# Mutations in a nanobody designed against a Helicobacter heilmannii tetratricopeptide repeat protein

The starting design is a 118-residue nanobody (VHH) modelled against a helical surface of a tetratricopeptide repeat protein from Helicobacter heilmannii. All structures and binding effects described here are computed, not measured. Residues are numbered sequentially along each chain, without an antibody numbering scheme.

Target sequence: MLLGYMHDTGQGAPENTQKAMRYYQQAANLGNAEAYYNMAMLHKRAKDYDQALQILKKAAKMGYNAAYYGLGKMYYKGQGVAQDYKQAWHYYQQAAKLDYAQAFLN

Starting nanobody sequence: QVKLEESGGGLVQAGGSLRLSCAASGSTSSIDFMGWFRQAPGKEREFVADIVTPVGITYYADSVKGRFTIYRDNYKNTVYLQMNSLKPEDTAVYYCNAASFDYMRLYWGQGTQVTVSS

Co-folded model of the target and the binder:
């Protein structure tokens, strides 16, 4: 994951992004939901918003809380989708439910 | 990091009014939503009201629509919940909440008790 993050910084050549994508894909194939989120962020940076949305929804279904924030941000700012504060609010509500459920268990 | 401080809770008779305040400090420019949740004894925490910062759009739970009003003071980074026509069913600990999509984080206050007597 750290090596993928370093490639994800967007510093340097497109080959670093391709290396990060391959690394995240390998982790995602092993069921790592965070890797799906990181892949979506690379797509979002490249303005492949349809792919970013689909991958973020996958990570959210797997229970990765950060995916709800990613989805919420896209609607809040209108990134690749029409700006929609109501939809962003729904994703925030989903993140909130997970957050206070986790706090209850701890 | 964002810190939230609630105030304004207390004991009030049914039909009465109360105003809660939530003051945010720290990295407040990152906040996208501020609002209130509540939790009655033995029940799950539930949404009450939210405000989209900075644009001011509001959302309410059906159970409080028409009775509660959320609003903010941009100068103080403070969100208020005006609670009118209070019912015993509104008795709960009220938690201020703030959300940041950029920081991928929610912030919670310590909670303030609201008790509505018959």
């Amino acid at each position: 994951m750290l090596l993928g993050y370093m490639h994800d910084t967007g510093q340097g050549a497109p080959e670093n992004t391709q290396k990060a994508m391959r690394y995240y894909q390998q982790a995602a194939n092993l069921g790592n939901a965070e890797a799906y989120y990181n892949m979506a962020m690379l797509h979002k940076r490249a303005k492949d918003y349809d792919q970013a949305l689909q991958i973020l929804k996958k990570a959210a279904k797997m229970g990765y809380n950060a995916a709800y924030y990613g989805l919420g941000k896209m609607y809040y700012k209108g990134q690749g989708v029409a700006q929609d504060y109501k939809q962003a609010w729904h994703y925030y509500q989903q993140a909130a439910k997970l957050d206070y459920a986790q706090a209850f268990l701890n | 990091q964002v810190k939230l401080e609630e105030s304004g809770g207390g004991l009030v008779q049914a039909g009465g009014s109360l105003r809660l305040s939530c003051a945010a400090s720290g990295s407040t420019s990152s906040i996208d939503f501020m609002g209130w949740f509540r939790q009655a004894p033995g029940k799950e925490r539930e949404f009450v009201a939210d405000i989209v910062t900075p644009v001011g759009i509001t959302y309410y739970a059906d159970s409080v629509k028409g009775r509660f009003t959320i609003y903010r003071d941009n100068y103080k980074n403070t969100v208020y919940l005006q609670m009118n026509s209070l019912k015993p069913e509104d008795t709960a600990v009220y938690y201020c909440n703030a959300a940041s999509f950029d920081y991928m984080r929610l912030y919670w206050g310590q909670g303030t008790q609201v008790t509505v007597s018959s």

The site is rich in aromatic residues. CDR1 and CDR2 cover target Y76, Y85, W89 and Y92, while CDR3 extends across target Y69 and K73 toward Y37. The framework also takes part, with binder F37, R45 and W108 gathered around target Y100. Each mutant is built on, and compared with, the current lead, which is initially this design.

## M104G and L106I

Predicted binding deteriorates after these CDR3 mutations, and the starting design remains the lead. Binder M104 lies against target Y37, A66 and Y69, whereas glycine only grazes Y69. I106 keeps the leucine's partners and adds target A95. The missing methionine side chain is a plausible cause, though neither mutation is tested alone.

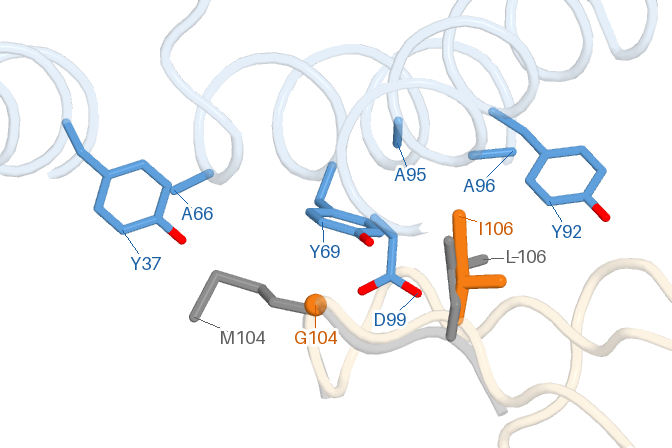
M104G and L106I near target Y37, A66, Y69 and A95, with old side chains gray, new ones orange and target residues blue. These views use one predicted model apiece and draw its polar contacts as dashes; a bond that most other predictions lack is treated as absent in the text.

## A99V and M104Q

The computed effect of A99V with M104Q is favorable, and this mutant becomes the lead. In CDR3, valine retains the alanine's contact with target Y92 and also reaches Y69. Glutamine gives up target A66 but stays against Y69 and hydrogen-bonds to Y37. Binder D32 gains a backbone hydrogen bond to target Y76. Both the added nonpolar bulk and the new polar pairing may contribute.

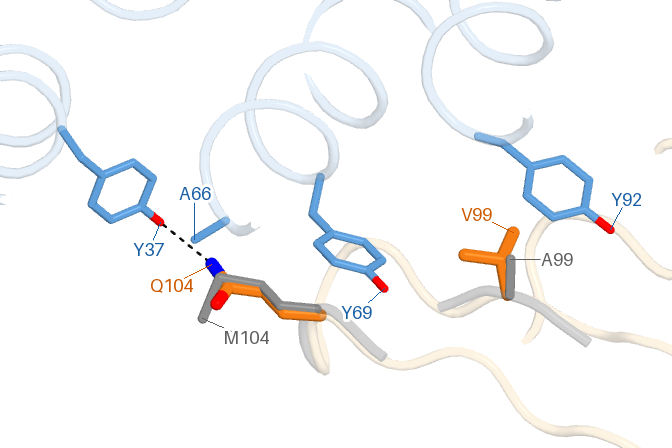
A99V and M104Q with target Y37, A66, Y69 and Y92.

## F101L

With F101L, the nanobody is predicted to grip the target less well, so the lead is unchanged. The CDR3 phenylalanine sits among target Y69, G72, K73, Y76, A88 and Y92. Leucine no longer reaches A88 or Y92, and the backbone hydrogen bond from binder D32 disappears. The pocket appears to need the length and flat face of a phenyl ring.

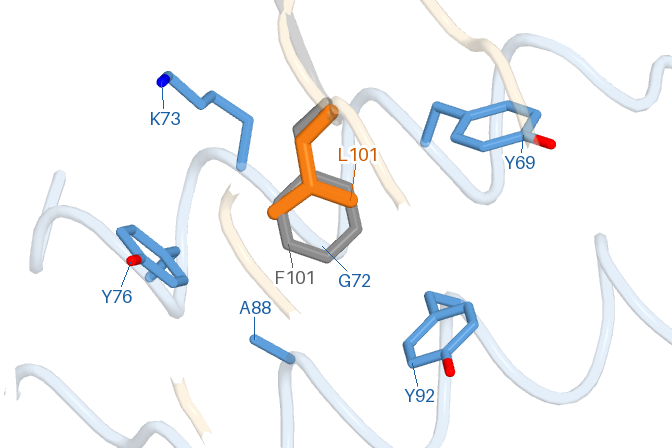
F101L among target Y69, G72, K73, Y76, A88 and Y92.

## V99L and L106F

Carrying V99L and L106F, the nanobody is expected to bind less readily, and the pair is dropped. Both larger CDR3 side chains keep their predecessors' partners, including target Y69 and Y92. However, binder N97 and F101 lose their nonpolar contact with Y92, suggesting that the added bulk displaces neighbors.

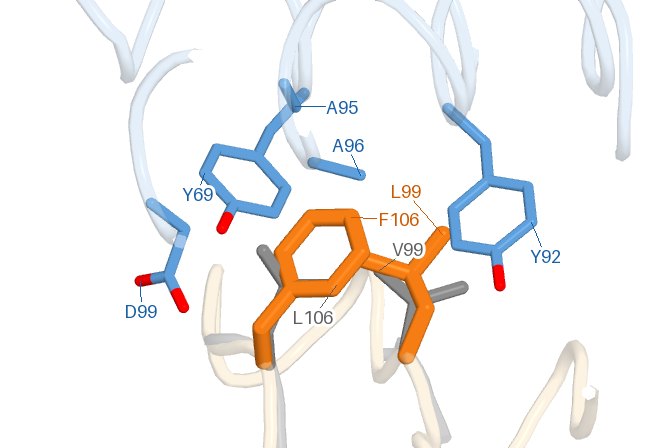
V99L and L106F beside target Y69, Y92, A95, A96 and D99.

## Y59S and S100R

Against the current lead, the Y59S/S100R mutant is predicted to be much the weaker binder and is discarded. In the lead, CDR2 residue Y59 rests on target K86 and W89 and hydrogen-bonds to the K86 backbone, while binder S100 in CDR3 only brushes target Y69. The mutant cannot be placed reliably. Serine is probably too short to replace the tyrosine, and arginine may also disturb CDR3.

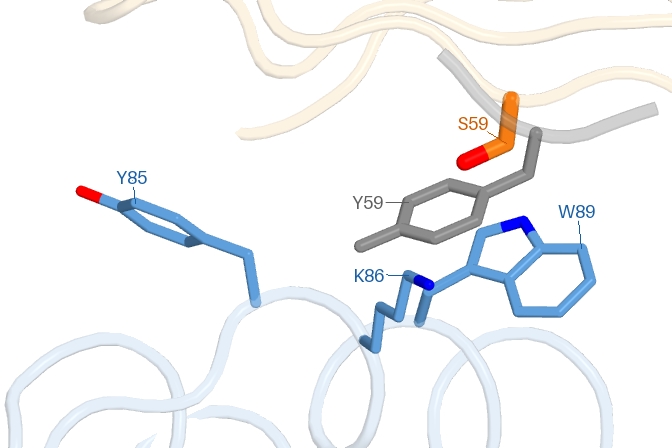
Y59S beside target Y85, K86 and W89.

## P54K

P54K tightens the modelled hold on the target and is carried forward. This CDR2 lysine makes only glancing contact with target Y76 and Y85, so its own contacts do not explain the gain. Elsewhere, binder D102 adds a salt bridge to target K77. Removing the rigid proline may let the loops settle differently.

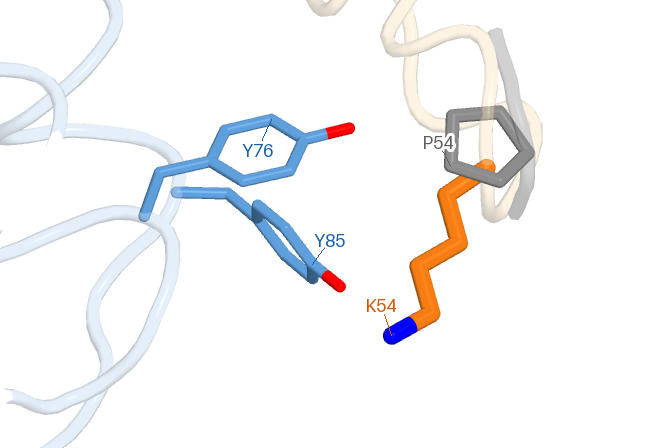
P54K near target Y76 and Y85.

## F33Y and N97L

Predicted binding improves after F33Y and N97L, and both enter the lead. The CDR1 ring stays against target Y76, W89 and Y92, loses A88, and uses its new hydroxyl to hydrogen-bond to the backbone at Y85 and W89. In CDR3, leucine replaces the asparagine's hydrogen bond to target Y92 with purely nonpolar contact.

Binder F37 now also meets target Y92, while binder D50 loses its hydrogen bond to target Q93 and binder V99 leaves target Y69. An anchored ring and a more hydrophobic cover for Y92 could together outweigh those losses.

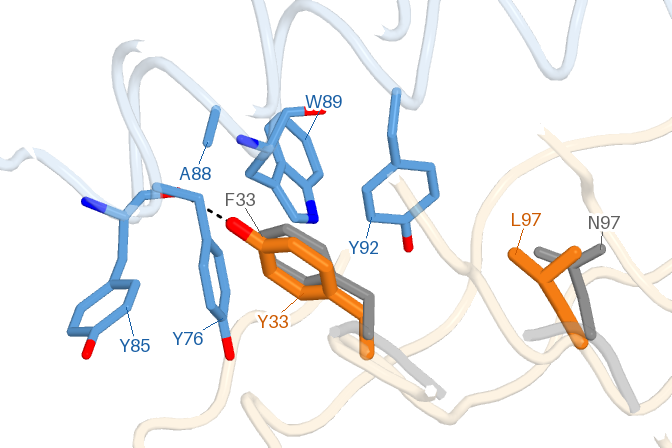
F33Y and N97L with target Y76, Y85, A88, W89 and Y92.

## F101Y and R105T

The computed effect of F101Y with R105T is strongly unfavorable, and the lead stands. No dependable binding mode emerges for this CDR3 mutant. Binder R105 only skims target Y69, but F101 is enclosed by residues including target G72 and A88. A hydroxyl there may lack room or a partner, although the threonine could share responsibility.

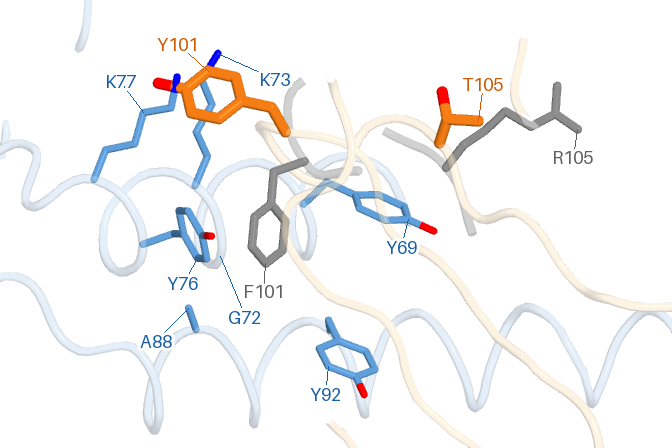
F101Y and R105T laid onto the earlier design's pose, near target Y69, G72, Y76, A88 and Y92.

## Y59I and V99Q

With Y59I and V99Q, the predicted grip is far worse, and neither is retained. The mutant's position on the target is uncertain. Isoleucine cannot supply the tyrosine's hydrogen bond to target K86, and glutamine puts a polar group where valine meets the target Y92 ring. Either could be costly.

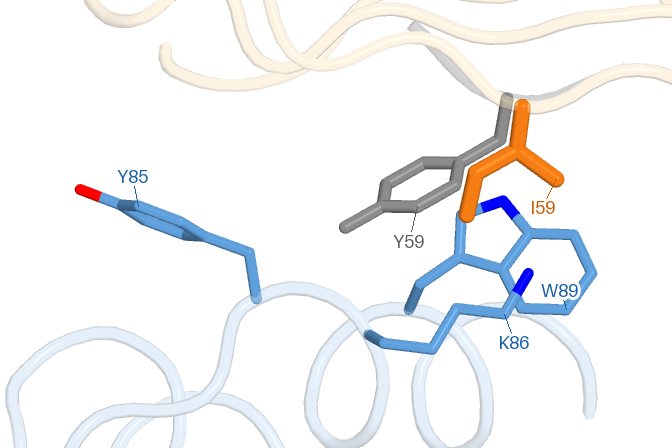
Y59I laid onto the earlier design's pose, beside target Y85, K86 and W89.

## D50G and Y59R

The nanobody bearing D50G and Y59R in CDR2 is expected to bind far less readily, leaving the lead in place. No trustworthy complex is obtained. Glycine removes the carboxylate that hydrogen-bonds to target W89 and Y92, and arginine substitutes a positive charge for the ring beside target K86. Both changes plausibly suit this patch poorly.

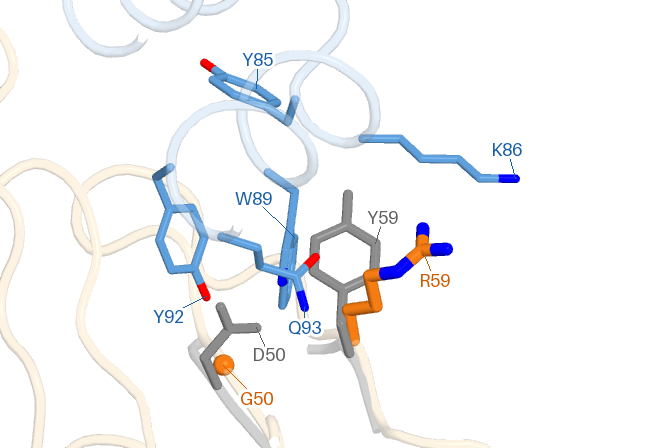
D50G and Y59R near target K86, W89, Y92 and Q93.

## Y33W and K54Y

Relative to the current lead, the Y33W/K54Y mutant is predicted to be a far weaker binder and is set aside. Tryptophan adds nonpolar contact with target Y85 and A88 but forfeits the tyrosine's hydrogen bonds to the target backbone. Binder Y54 finds no lasting partner, and binder F37 loses target Y92. A larger ring apparently does not offset these changes.

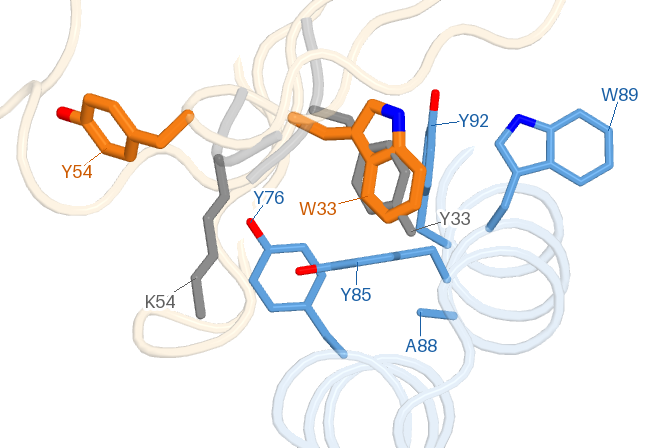
Y33W and K54Y with target Y76, Y85, A88, W89 and Y92.

## Y33I and Y59V

Y33I with Y59V greatly loosens the modelled hold, and the lead is kept. The mutant has no well-defined placement. Both tyrosines lie against target W89 and hydrogen-bond to the target backbone in the lead. Short, branched aliphatic side chains offer neither a ring nor a hydroxyl, which likely accounts for the decline.

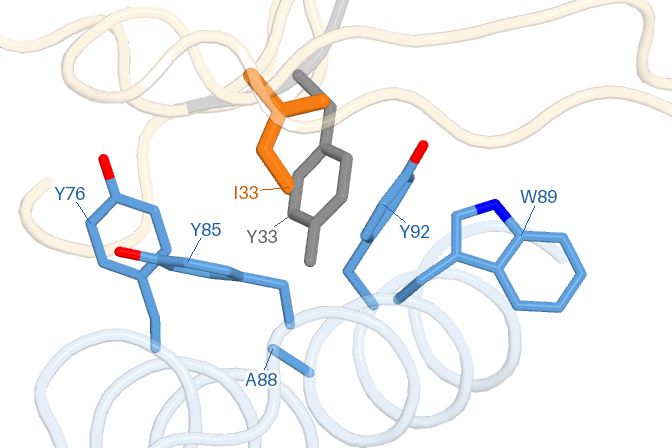
Y33I among target Y76, Y85, A88, W89 and Y92.

## D50E and L97A

Predicted binding deteriorates sharply after D50E and L97A, so they are not adopted. Glutamate still touches target W89 and Y92 but loses the aspartate's hydrogen bonds to them, suggesting that side-chain length matters as well as charge. Alanine hardly reaches Y92. Binder V99 and L106 rearrange their contacts around target Y69 and Y92, and binder D32 loses its backbone hydrogen bond.

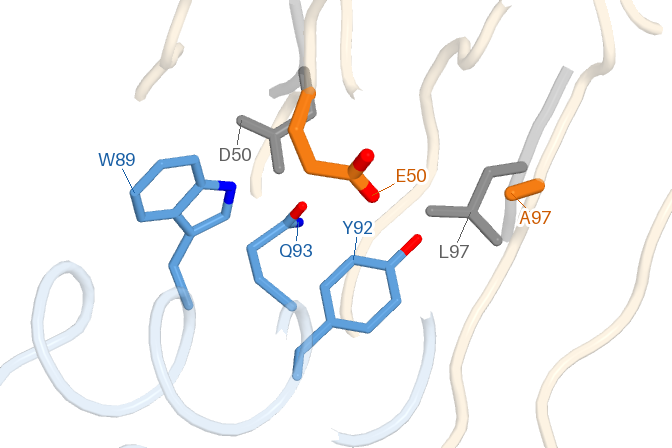
D50E and L97A beside target W89, Y92 and Q93.

## R105Q

The computed effect of R105Q is essentially neutral, and the lead keeps its arginine. Both side chains make only marginal contact with target Y69, so the charge at this CDR3 position seems to matter little. This tolerance hints that F101Y was the more damaging partner of R105T, though threonine itself is not tested alone.

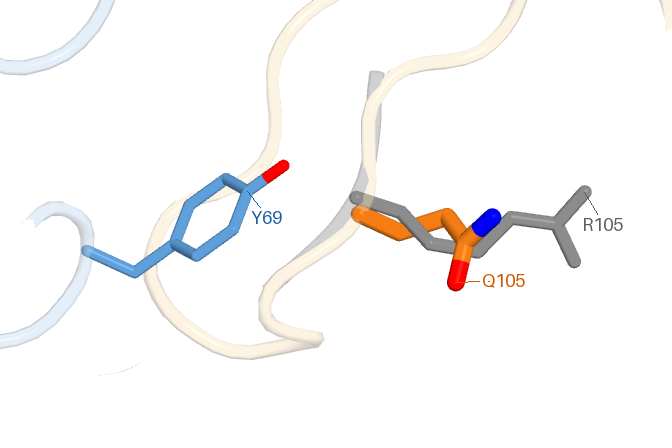
R105Q near target Y69.

## S100W

With S100W, the nanobody is predicted to grip the target far worse, and serine stays. Binder S100 has almost no target contact to lose, yet the mutant yields no reliable complex. Contacts do not explain this. A bulky residue may distort the CDR3 loop next to F101, which would also fit the S100R mutant.

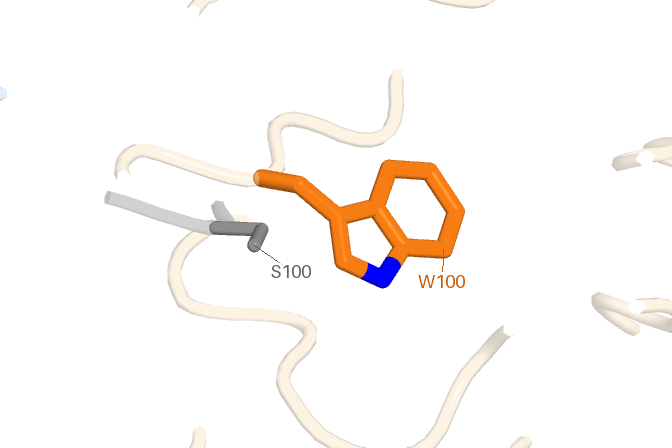
S100W, with no target residue close enough to be drawn.

## F101Y and Q104H

With F101Y and Q104H in CDR3, the nanobody is expected to bind much less readily, and the lead is unaffected. Its orientation on the target is unresolved. Histidine may not reproduce the glutamine's hydrogen bond to target Y37. A second steep decline involving F101Y strengthens the suspicion that the pocket rejects a hydroxyl, without proving it.

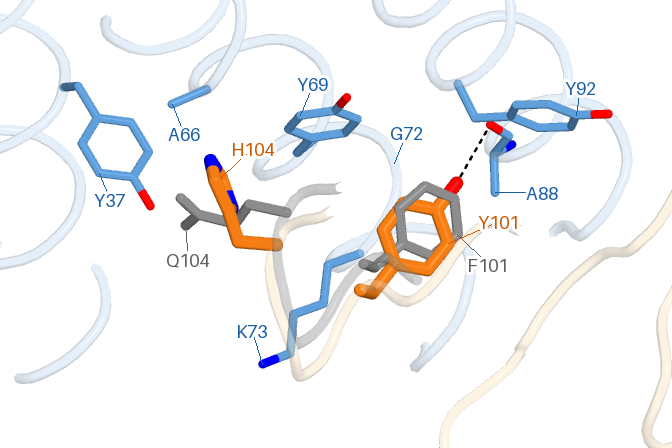
F101Y and Q104H with target Y37, Y69, G72, A88 and Y92.

## V99I and D102S

Compared with the current lead, the V99I/D102S mutant is predicted to be much weaker and is not kept. Its binding mode cannot be assigned with confidence. Serine removes the CDR3 charge that pairs with target K73 and K77, while isoleucine adds bulk against target Y92. Lost salt bridges, crowding or both may be responsible.

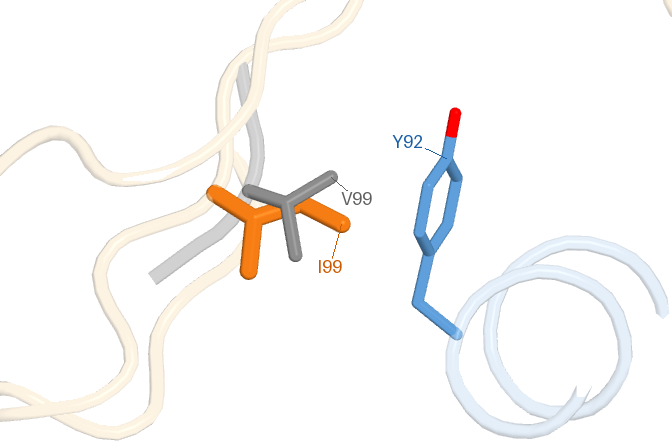
V99I laid onto the earlier design's pose, beside target Y92.

## Y59M and V99W

Y59M with V99W makes the modelled hold far looser, and the lead does not change. Methionine still lies against target K86 and W89 but lacks the hydrogen bond to the K86 backbone. Tryptophan reaches target Y69 as well as Y92, yet binder F37 loses target Y92 and A96, and binder D32 loses its backbone hydrogen bond. The large ring may wedge the surfaces apart.

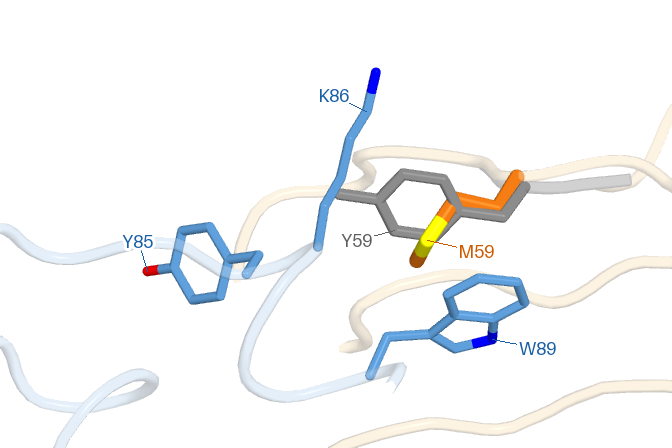
Y59M beside target Y85, K86 and W89.

## The final design and what the target favors

The best design overall carries F33Y, P54K, N97L, A99V and M104Q. It is predicted to bind far better than the starting nanobody, and its interface is modelled with confidence.

Final nanobody sequence: QVKLEESGGGLVQAGGSLRLSCAASGSTSSIDYMGWFRQAPGKEREFVADIVTKVGITYYADSVKGRFTIYRDNYKNTVYLQMNSLKPEDTAVYYCLAVSFDYQRLYWGQGTQVTVSS

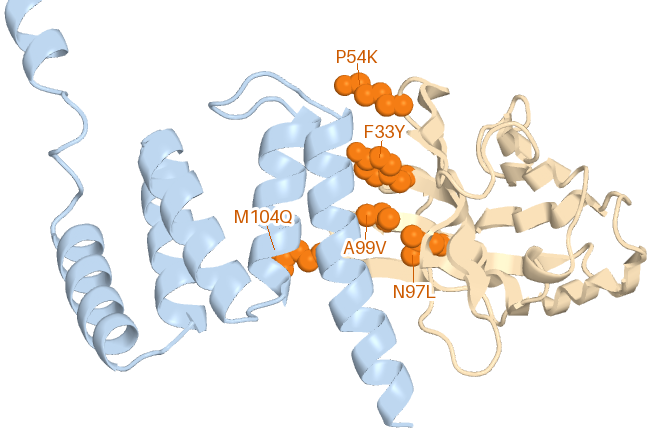
The whole final complex, with the target pale blue, the binder pale orange and side chains that differ from the start as orange spheres.

The predictions favor a binder that covers target Y69, Y76, W89 and Y92 with closely fitted side chains and anchors them with hydrogen bonds. Phenylalanine suits the pocket at binder position 101. Tyrosines at binder positions 33 and 59 combine ring contact with bonds to the target backbone, while leucine at 97 and valine at 99 cover target Y92. Binder F37, R45 and W108 frame target Y100, but are never varied.

The favored polar residues are aspartate at binder position 50 for target W89 and Y92, aspartate at 102 for target K73 and K77, and glutamine at 104 for target Y37. Lysine is preferred to proline at binder position 54, and 105 tolerates glutamine. Only the changes at 54, 100, 101 and 105 are tested singly, so the other preferences are inferred from pairs.

On this evidence, a design should avoid replacing binder F101 or either anchoring tyrosine, lengthening or removing the aspartate at 50, and neutralizing D102. The predictions also disfavor residues larger than valine at binder position 99 and bulky residues at 100, even though the serine there scarcely meets the target.